Side-chain changes in a nanobody designed against an AAA family ATPase

The target is an AAA family ATPase from uncultured Rikenella sp., possibly a single domain of it: MIHRTLEDKLRQLATKYPFVTITGPRQSGKSTLAEMTFPDYHRVSLEDLDNRAFAAEDPRGFIATYPARTIIDEVQRVPSLLSYLQTHADRERQTGMYILTGSQNTELMEAVDQS

The starting nanobody, numbered sequentially like the target, is: QVQLQESGGGLVQAGGSLRLSCAASGSYVEDYDIDWDRQAPGKQRELVATIYKNGDIEYADSVKGRFTISRDNAKNTVYLQMNSLKPEDTAVYYCNALDMRSPRKPIIYWGQGTQVTVSS

In silico complex, binder last:
């Protein structure tokens, strides 16, 4: 099935999976696409050092703050968070819980592949 | 993980042709569904053409008959041949790859884009 926009493709993936990851070059419009597609989702960026520290040091607290319907930008800044998100998603058995964006790097891909 | 680099854009007169390339590295292009999409100023990003892993192809109605997507596995590259170009085809063209190998974690890999400008 061909979707008319990439937004339509993202919406469809979000109905089937607990989270969808978008990765590519920095400043490629990934976060903007996510925000346009899911305008009612919470938005939290791990470029922000306070958010990054929170996610890294208290991932369960981070997830309690953002338990679903959340766009997490630059998730590669805290690769370990992916394992906690996966465990949370497995318990909740919901779709569309997270939209994850990030720049391509080895740590992000390894963390995504392992969970 | 796959990295995508688009090339082949430029300025062309209406009625002309361009061939865009989406060169993949770090992985094999045949392992992904590959889309070409485009974004004109002030518009949403529009899907243009898809080549699936199995080789099936789909086109948007707006380009059907004018654009041809193809894949060259030996060069690890997907092409978009654009014929009979119109001013409304002016946009930044992107390739992206959908990785579904992890069944619970779809990943969309995104390229930098290449500008196509069709003058009237």
């Amino acid at each position: 099935m061909i979707h008319r926009t990439l937004e339509d493709k993202l919406r469809q993936l979000a109905t089937k999976y607990p989270f969808v990851t978008i990765t590519g070059p920095r400043q490629s419009g990934k976060s903007t696409l996510a925000e346009m597609t899911f305008p009612d989702y919470h938005r939290v960026s791990l470029e922000d050092l306070d958010n990054r520290a929170f996610a890294a040091e208290d991932p369960r607290g981070f997830i309690a703050t953002y338990p679903a319907r959340t766009i997490i930008d630059e998730v590669q800044r805290v690769p370990s968070l992916l394992s906690y998100l996966q465990t949370h998603a497995d318990r909740e058995r919901q779709t569309g819980m997270y939209i994850l964006t990030g720049s391509q790097n080895t740590e992000l891909m390894e963390a995504v592949d392992q969970s | 993980q796959v990295q995508l680099q688009e090339s082949g854009g430029g300025l062309v007169q209406a009625g002309g042709s361009l061939r865009l390339s989406c060169a993949a590295s770090g992985s094999y292009v045949e392992d992904y569904d590959i889309d070409w999409d485009r974004q004109a100023p002030g518009k949403q990003r529009e899907l243009v053409a898809t080549i699936y892993k199995n080789g099936d192809i789909e086109y948007a109605d707006s380009v059907k008959g004018r654009f041809t997507i193809s894949r060259d596995n030996a060069k690890n590259t997907v092409y978009l041949q654009m014929n009979s170009l119109k001013p409304e085809d002016t946009a930044v063209y992107y390739c992206n790859a959908l990785d579904m190998r992890s069944p619970r974690k779809p990943i969309i890999y995104w390229g930098q884009g290449t500008q196509v400008t069709v003058s009237s």

All structures and effects are computed predictions, not experimental measurements.

The first trial changes a CDR2 residue of the starting design, the initial baseline. Following Y52F, the complex is predicted to be about equally stable. Neither Tyr52 nor Phe52 makes a steady contact with the target, so the hydroxyl appears to matter little. The baseline stands.

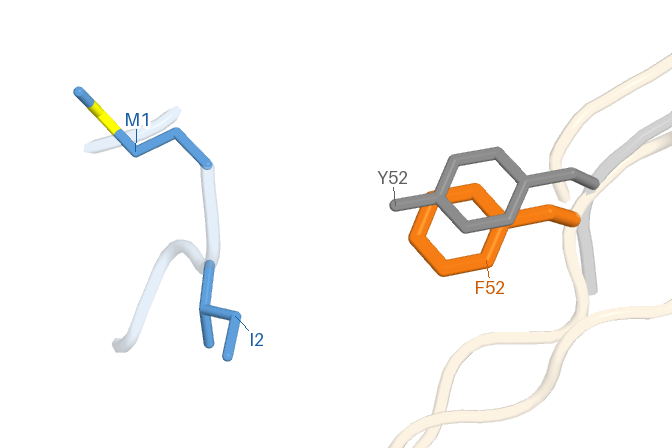
Y52F is shown with target Met1 and Ile2, with the old side chain in gray, the new in orange and target residues in blue. Here and below, any dashes link polar atoms that lie close in one sampled model; only those that persist from model to model count as bonds in the text.

The Y109L variant, altered in CDR3, has a modelled hold on the target neither firmer nor looser than the baseline's. Tyr109 rests against target Thr23, Gln104 and Met109, whereas leucine reaches only Thr23. The ring's additional contacts seem dispensable, but nothing is gained and tyrosine stays.

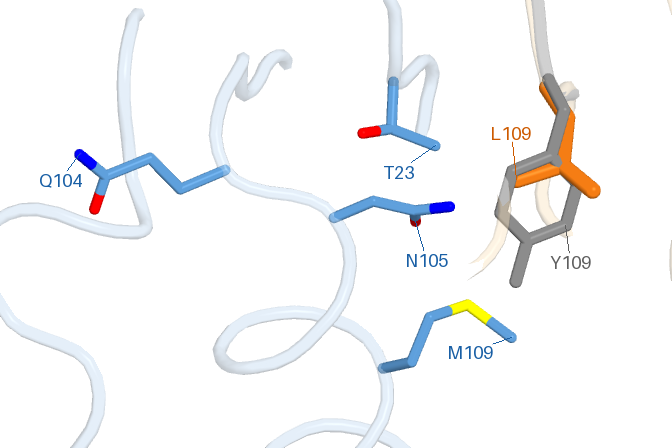
Y109L is shown with target Thr23, Gln104, Asn105 and Met109.

I107L, also in CDR3, is likely detrimental to binding. Ile107 lies against target Thr21 and Val112; leucine keeps Thr21 but trades Val112 for Thr23 and Met109. Because the neighboring binder residues pair with a target strand, the β-branched isoleucine may better support an extended backbone here. It is retained.

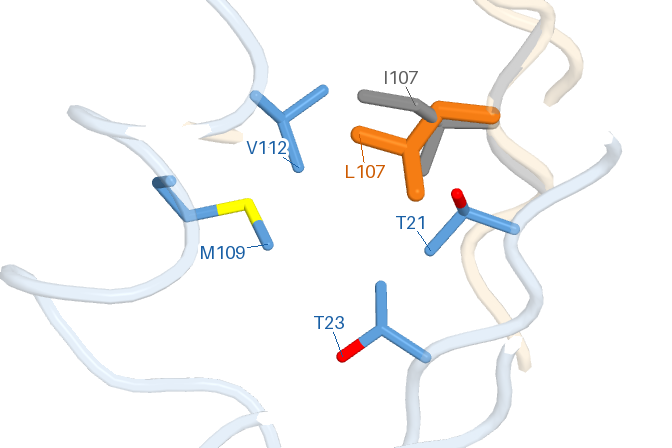
I107L is shown with target Thr21, Thr23, Met109 and Val112.

According to the structural model, the CDR3 pair L98N+Y109E greatly decreases binding. In the baseline, Leu98 grazes target Lys9 and Leu13, and Tyr109 covers target Thr23, Gln104 and Met109. The variant cannot be placed reliably on the target, so its contacts are unknown. Polar groups may be costly on these partly nonpolar surfaces, but neither change can be singled out, and both are dropped.

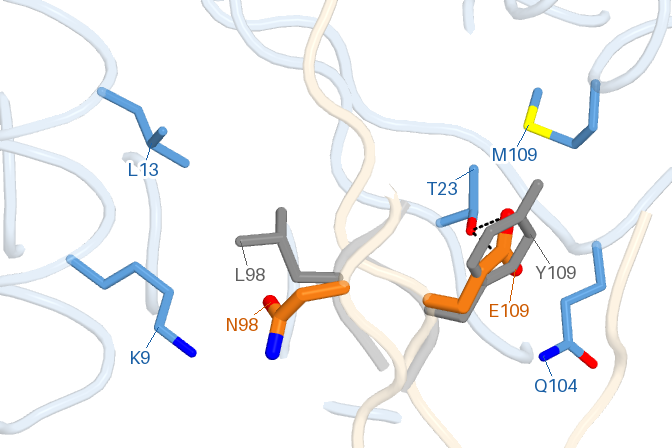
L98N+Y109E is shown with target Lys9, Leu13, Thr23, Gln104 and Met109.

Judged against the baseline, M100L+S102N in CDR3 confers improved predicted binding. Leu100 touches target Tyr17 more lightly than methionine does, and position 102 has no steady contact before or after. Nearby, binder Ile108 shifts from target Leu10 to Leu13, which binder Pro106 releases. These contacts do not readily explain the gain or assign it to either change. The pair enters the baseline.

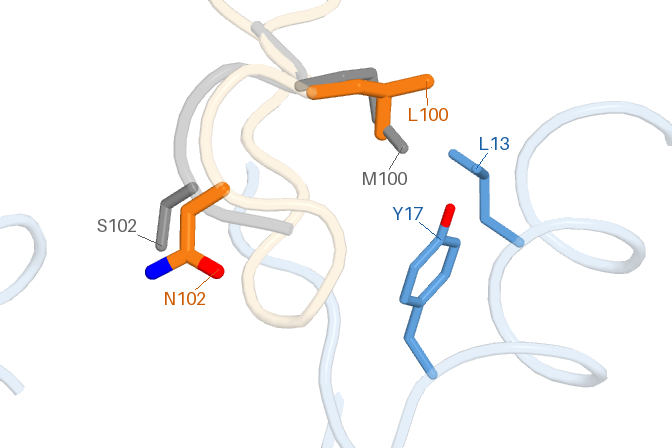
M100L+S102N is shown with target Leu13 and Tyr17.

Following I107L on this new baseline, the modelled complex is less stable. Leucine again exchanges target Val112 for Thr23 and Met109. The same result in two backgrounds supports a preference for the shape of isoleucine, which stays.

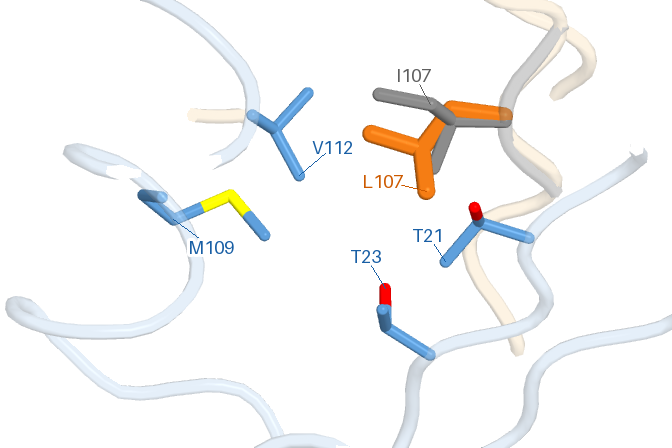
I107L is shown with target Thr21, Thr23, Met109 and Val112.

With I108E in CDR3, the predicted hold on the target is looser. Ile108 sits against Leu13 of a target helix and Ile22 of the target strand, while its backbone hydrogen-bonds to Thr21 and Thr23. Glutamate keeps those bonds and the Ile22 contact and forms a salt bridge with target Lys9, but loses Leu13. The ion pair probably cannot repay the cost of placing a charge in this hydrophobic site, and the change is dropped.

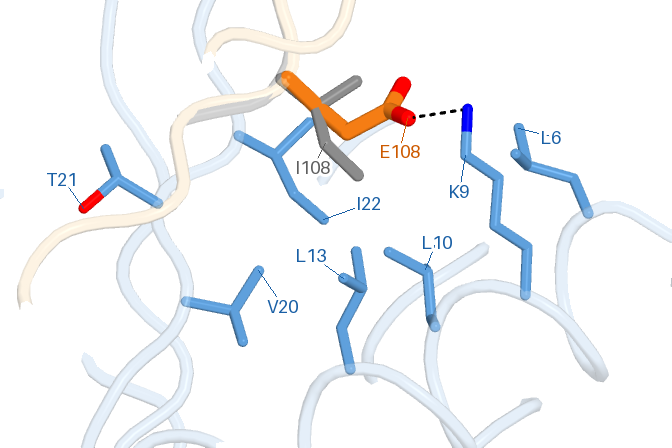
I108E is shown with target Lys9, Leu10, Leu13, Thr21 and Ile22.

P106F, in CDR3, is likely unfavorable for binding relative to the baseline. Pro106 contacts target Tyr17 and Val20 and makes a backbone hydrogen bond with Thr21. Phenylalanine adds contacts with target Leu10 and Leu13 and a backbone bond to Phe19, but binder Ile108 loses Leu13. The large ring may crowd the site at its neighbor's expense, and it is not kept.

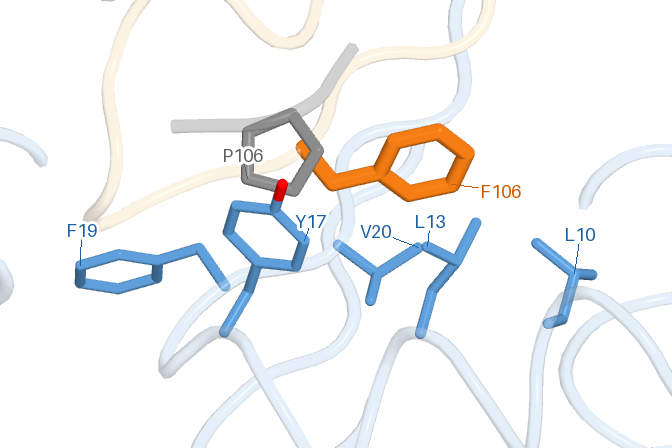
P106F is shown with target Leu10, Leu13, Tyr17, Phe19 and Val20.

In the structural model, L98M+I107F sharply decreases binding. Beforehand, Leu98 rests on target Lys9 and Ile107 on target Thr21 and Val112; afterward, no reliable binding arrangement emerges. A poor fit of phenylalanine would agree with the sensitivity of position 107 to leucine, but the two changes are not separated. Both are discarded.

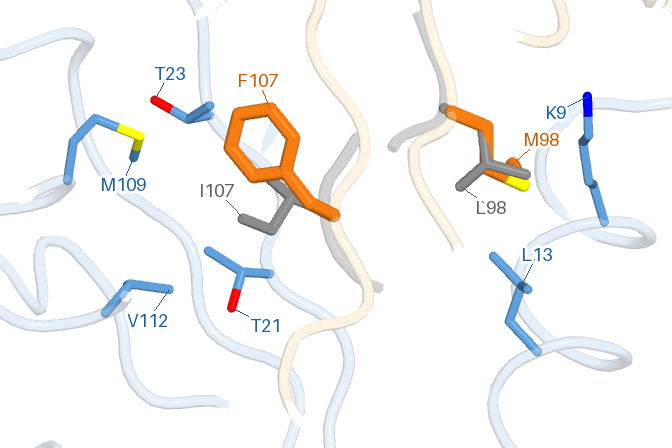
L98M+I107F is shown with target Lys9, Leu13, Thr21 and Val112.

Compared with the baseline, T50M in CDR2 confers essentially no change in predicted binding. Thr50 has no steady target contact, and the longer methionine only brushes target Met1 and Lys9, probably burying too little surface to matter. Threonine remains.

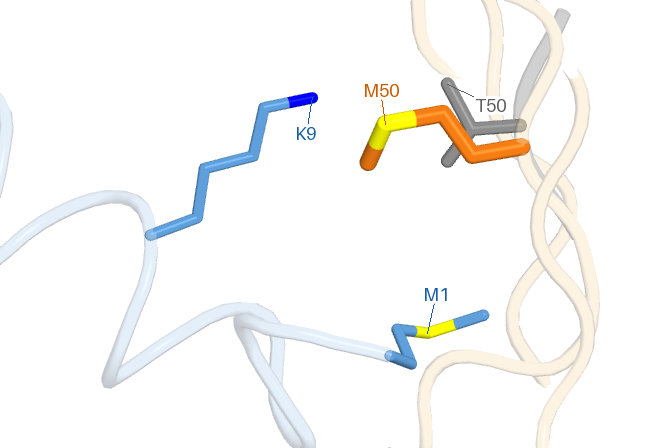
T50M is shown with target Met1 and Lys9.

Following L100R, the complex is predicted to be less stable. Both leucine and arginine only skim target Tyr17, so the contacts do not account for the loss. The added positive charge may be unwelcome beside the target helix bearing Lys9. Leucine is kept.

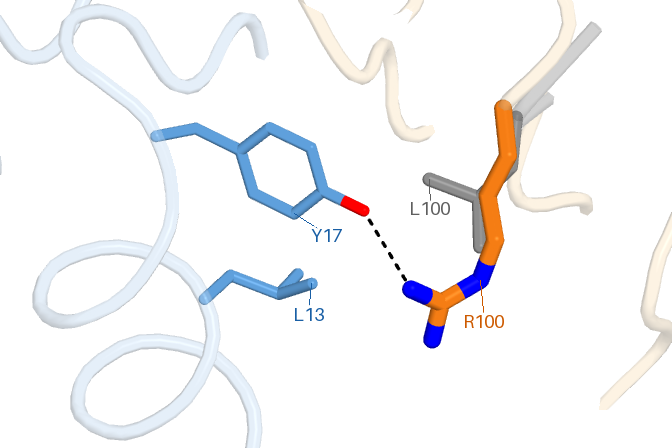
L100R is shown with target Leu13 and Tyr17.

The N96D variant, altered at the base of CDR3, has a firmer modelled hold than the baseline. Asn96 makes only marginal contact with target Leu6 and Lys9, whereas aspartate forms a salt bridge with Lys9. Unlike Glu108, it reaches this lysine without replacing a hydrophobic side chain, which may explain the difference. N96D joins the baseline.

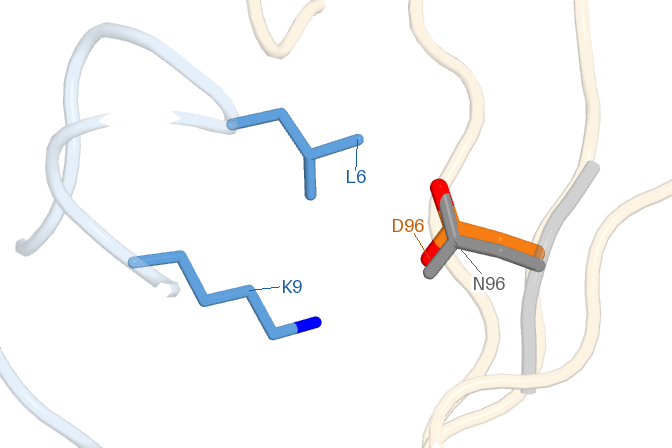
N96D is shown with target Leu6 and Lys9.

Y109F is likely neutral for binding. In this background Tyr109 contacts only target Thr23, and phenylalanine does the same, suggesting that the hydroxyl contributes little. The baseline is unchanged.

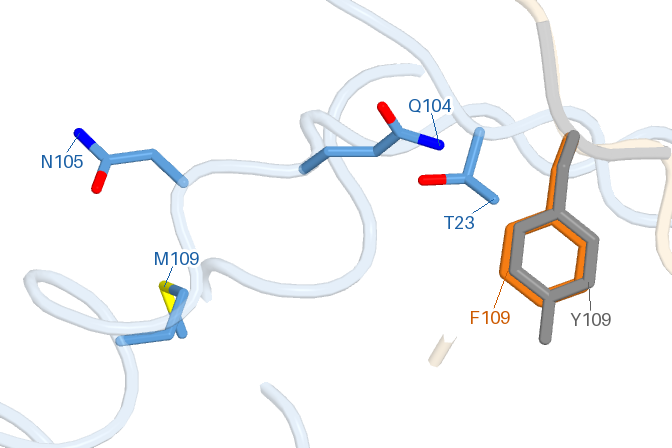
Y109F is shown with target Thr23, Gln104, Asn105 and Met109.

According to the structural model, P106A greatly increases binding. Alanine keeps target Tyr17 and the backbone bond to Thr21, exchanges Val20 for Leu13, and adds a backbone hydrogen bond to Phe19, plausibly through the amide hydrogen that proline lacks. Binder Arg104 also gains a backbone bond to Phe19 and settles against target Pro18 and Asp90. Since Phe106 also bonds to Phe19 yet fares worse, the benefit seems to require a small side chain as well as longer strand pairing. P106A is carried forward.

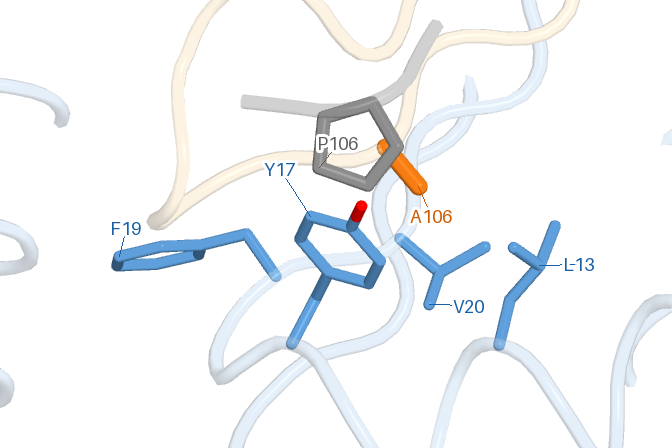
P106A is shown with target Leu13, Tyr17, Phe19 and Val20.

Judged against this baseline, L98F confers no clear change in predicted binding. Phenylalanine lies more fully against target Lys9 and Leu13, which leucine only grazes, and binder Gln3 gains a hydrogen bond to target Asn105. The ring is accommodated, but the added contacts bring no evident benefit, so leucine stays.

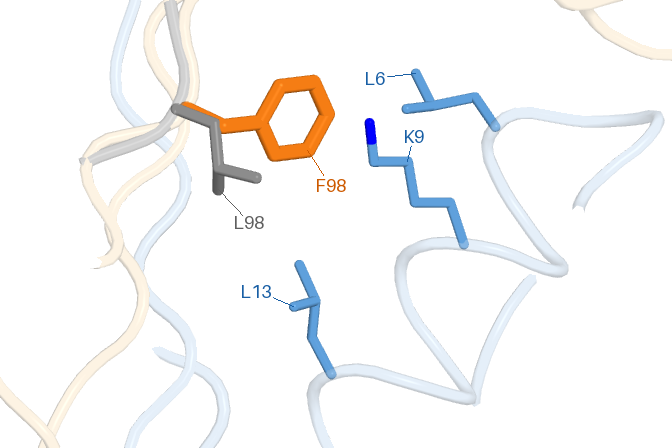
L98F is shown with target Leu6, Lys9 and Leu13.

Following L100F, the modelled complex is about as stable as before. Leu100 now rests on target Tyr17, and phenylalanine extends that contact to Leu13, while binder Arg104 loses its packing against target Asp90. The gain and loss may offset each other, and the change is not adopted.

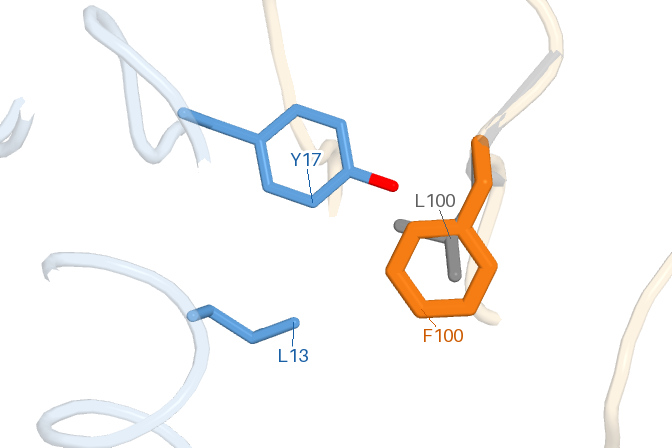
L100F is shown with target Leu13 and Tyr17.

With N102H, the predicted hold on the target is much the same. Asn102 lightly touches target Tyr17 and Ser115, and histidine touches only Tyr17, as lightly. The position appears peripheral, and asparagine remains.

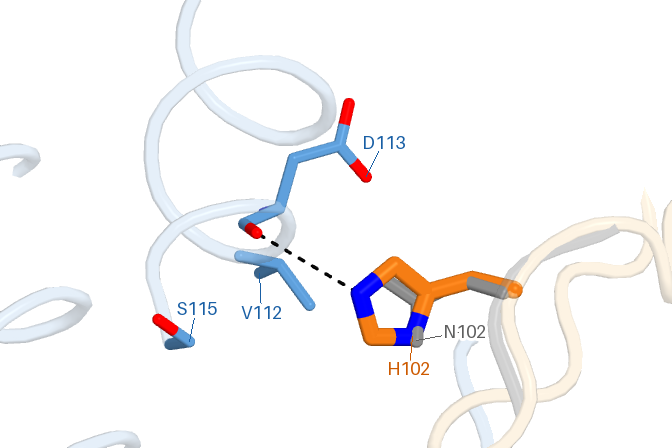
N102H is shown with target Val112, Asp113 and Ser115.

The best design overall carries N96D+M100L+S102N+P106A and is predicted, with a confidently modelled interface, to bind far better than the start: QVQLQESGGGLVQAGGSLRLSCAASGSYVEDYDIDWDRQAPGKQRELVATIYKNGDIEYADSVKGRFTISRDNAKNTVYLQMNSLKPEDTAVYYCDALDLRNPRKAIIYWGQGTQVTVSS

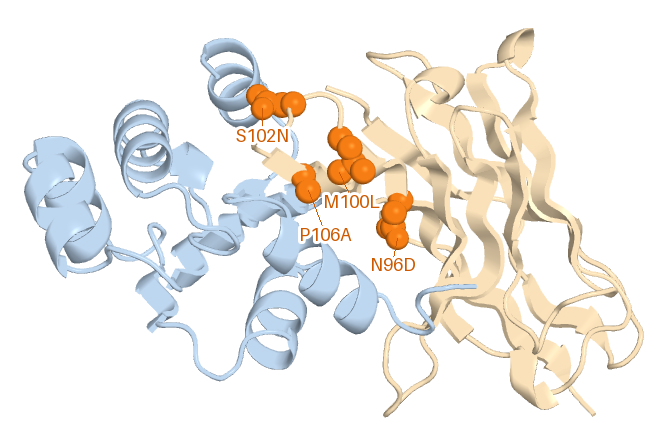
The final complex is shown with the target in pale blue, the binder in pale orange and side chains differing from the start as orange spheres.

The predictions favor a binder that pairs along the target strand from Phe19 to Thr23, using the backbones of Arg104, Ala106, Ile108 and framework Trp110. Position 106 does best with a small residue able to donate a backbone hydrogen bond, 107 with isoleucine against target Thr21, and 108 with a hydrophobic side chain against target Leu10 and Leu13. Acidic residues suit target Lys9: binder Asp35 forms a salt bridge with it, and Asp96 is favored, although its own bridge is not evident in the final model. Further support comes from positions left unvaried, with Trp110 against target Ile22, Gly29, Lys30 and Leu33, the backbones of Arg45 and Leu47 bonded to target Leu6 and Arg4, and Arg104 paired with target Asp90.

Positions 98, 100 and 109 accept either leucine or an aromatic ring, and the single changes at 50, 52 and 102 make little difference. The predictions disfavor proline or phenylalanine at 106, leucine at 107, glutamate at 108 and arginine at 100, and most strongly the pairs L98N+Y109E and L98M+I107F.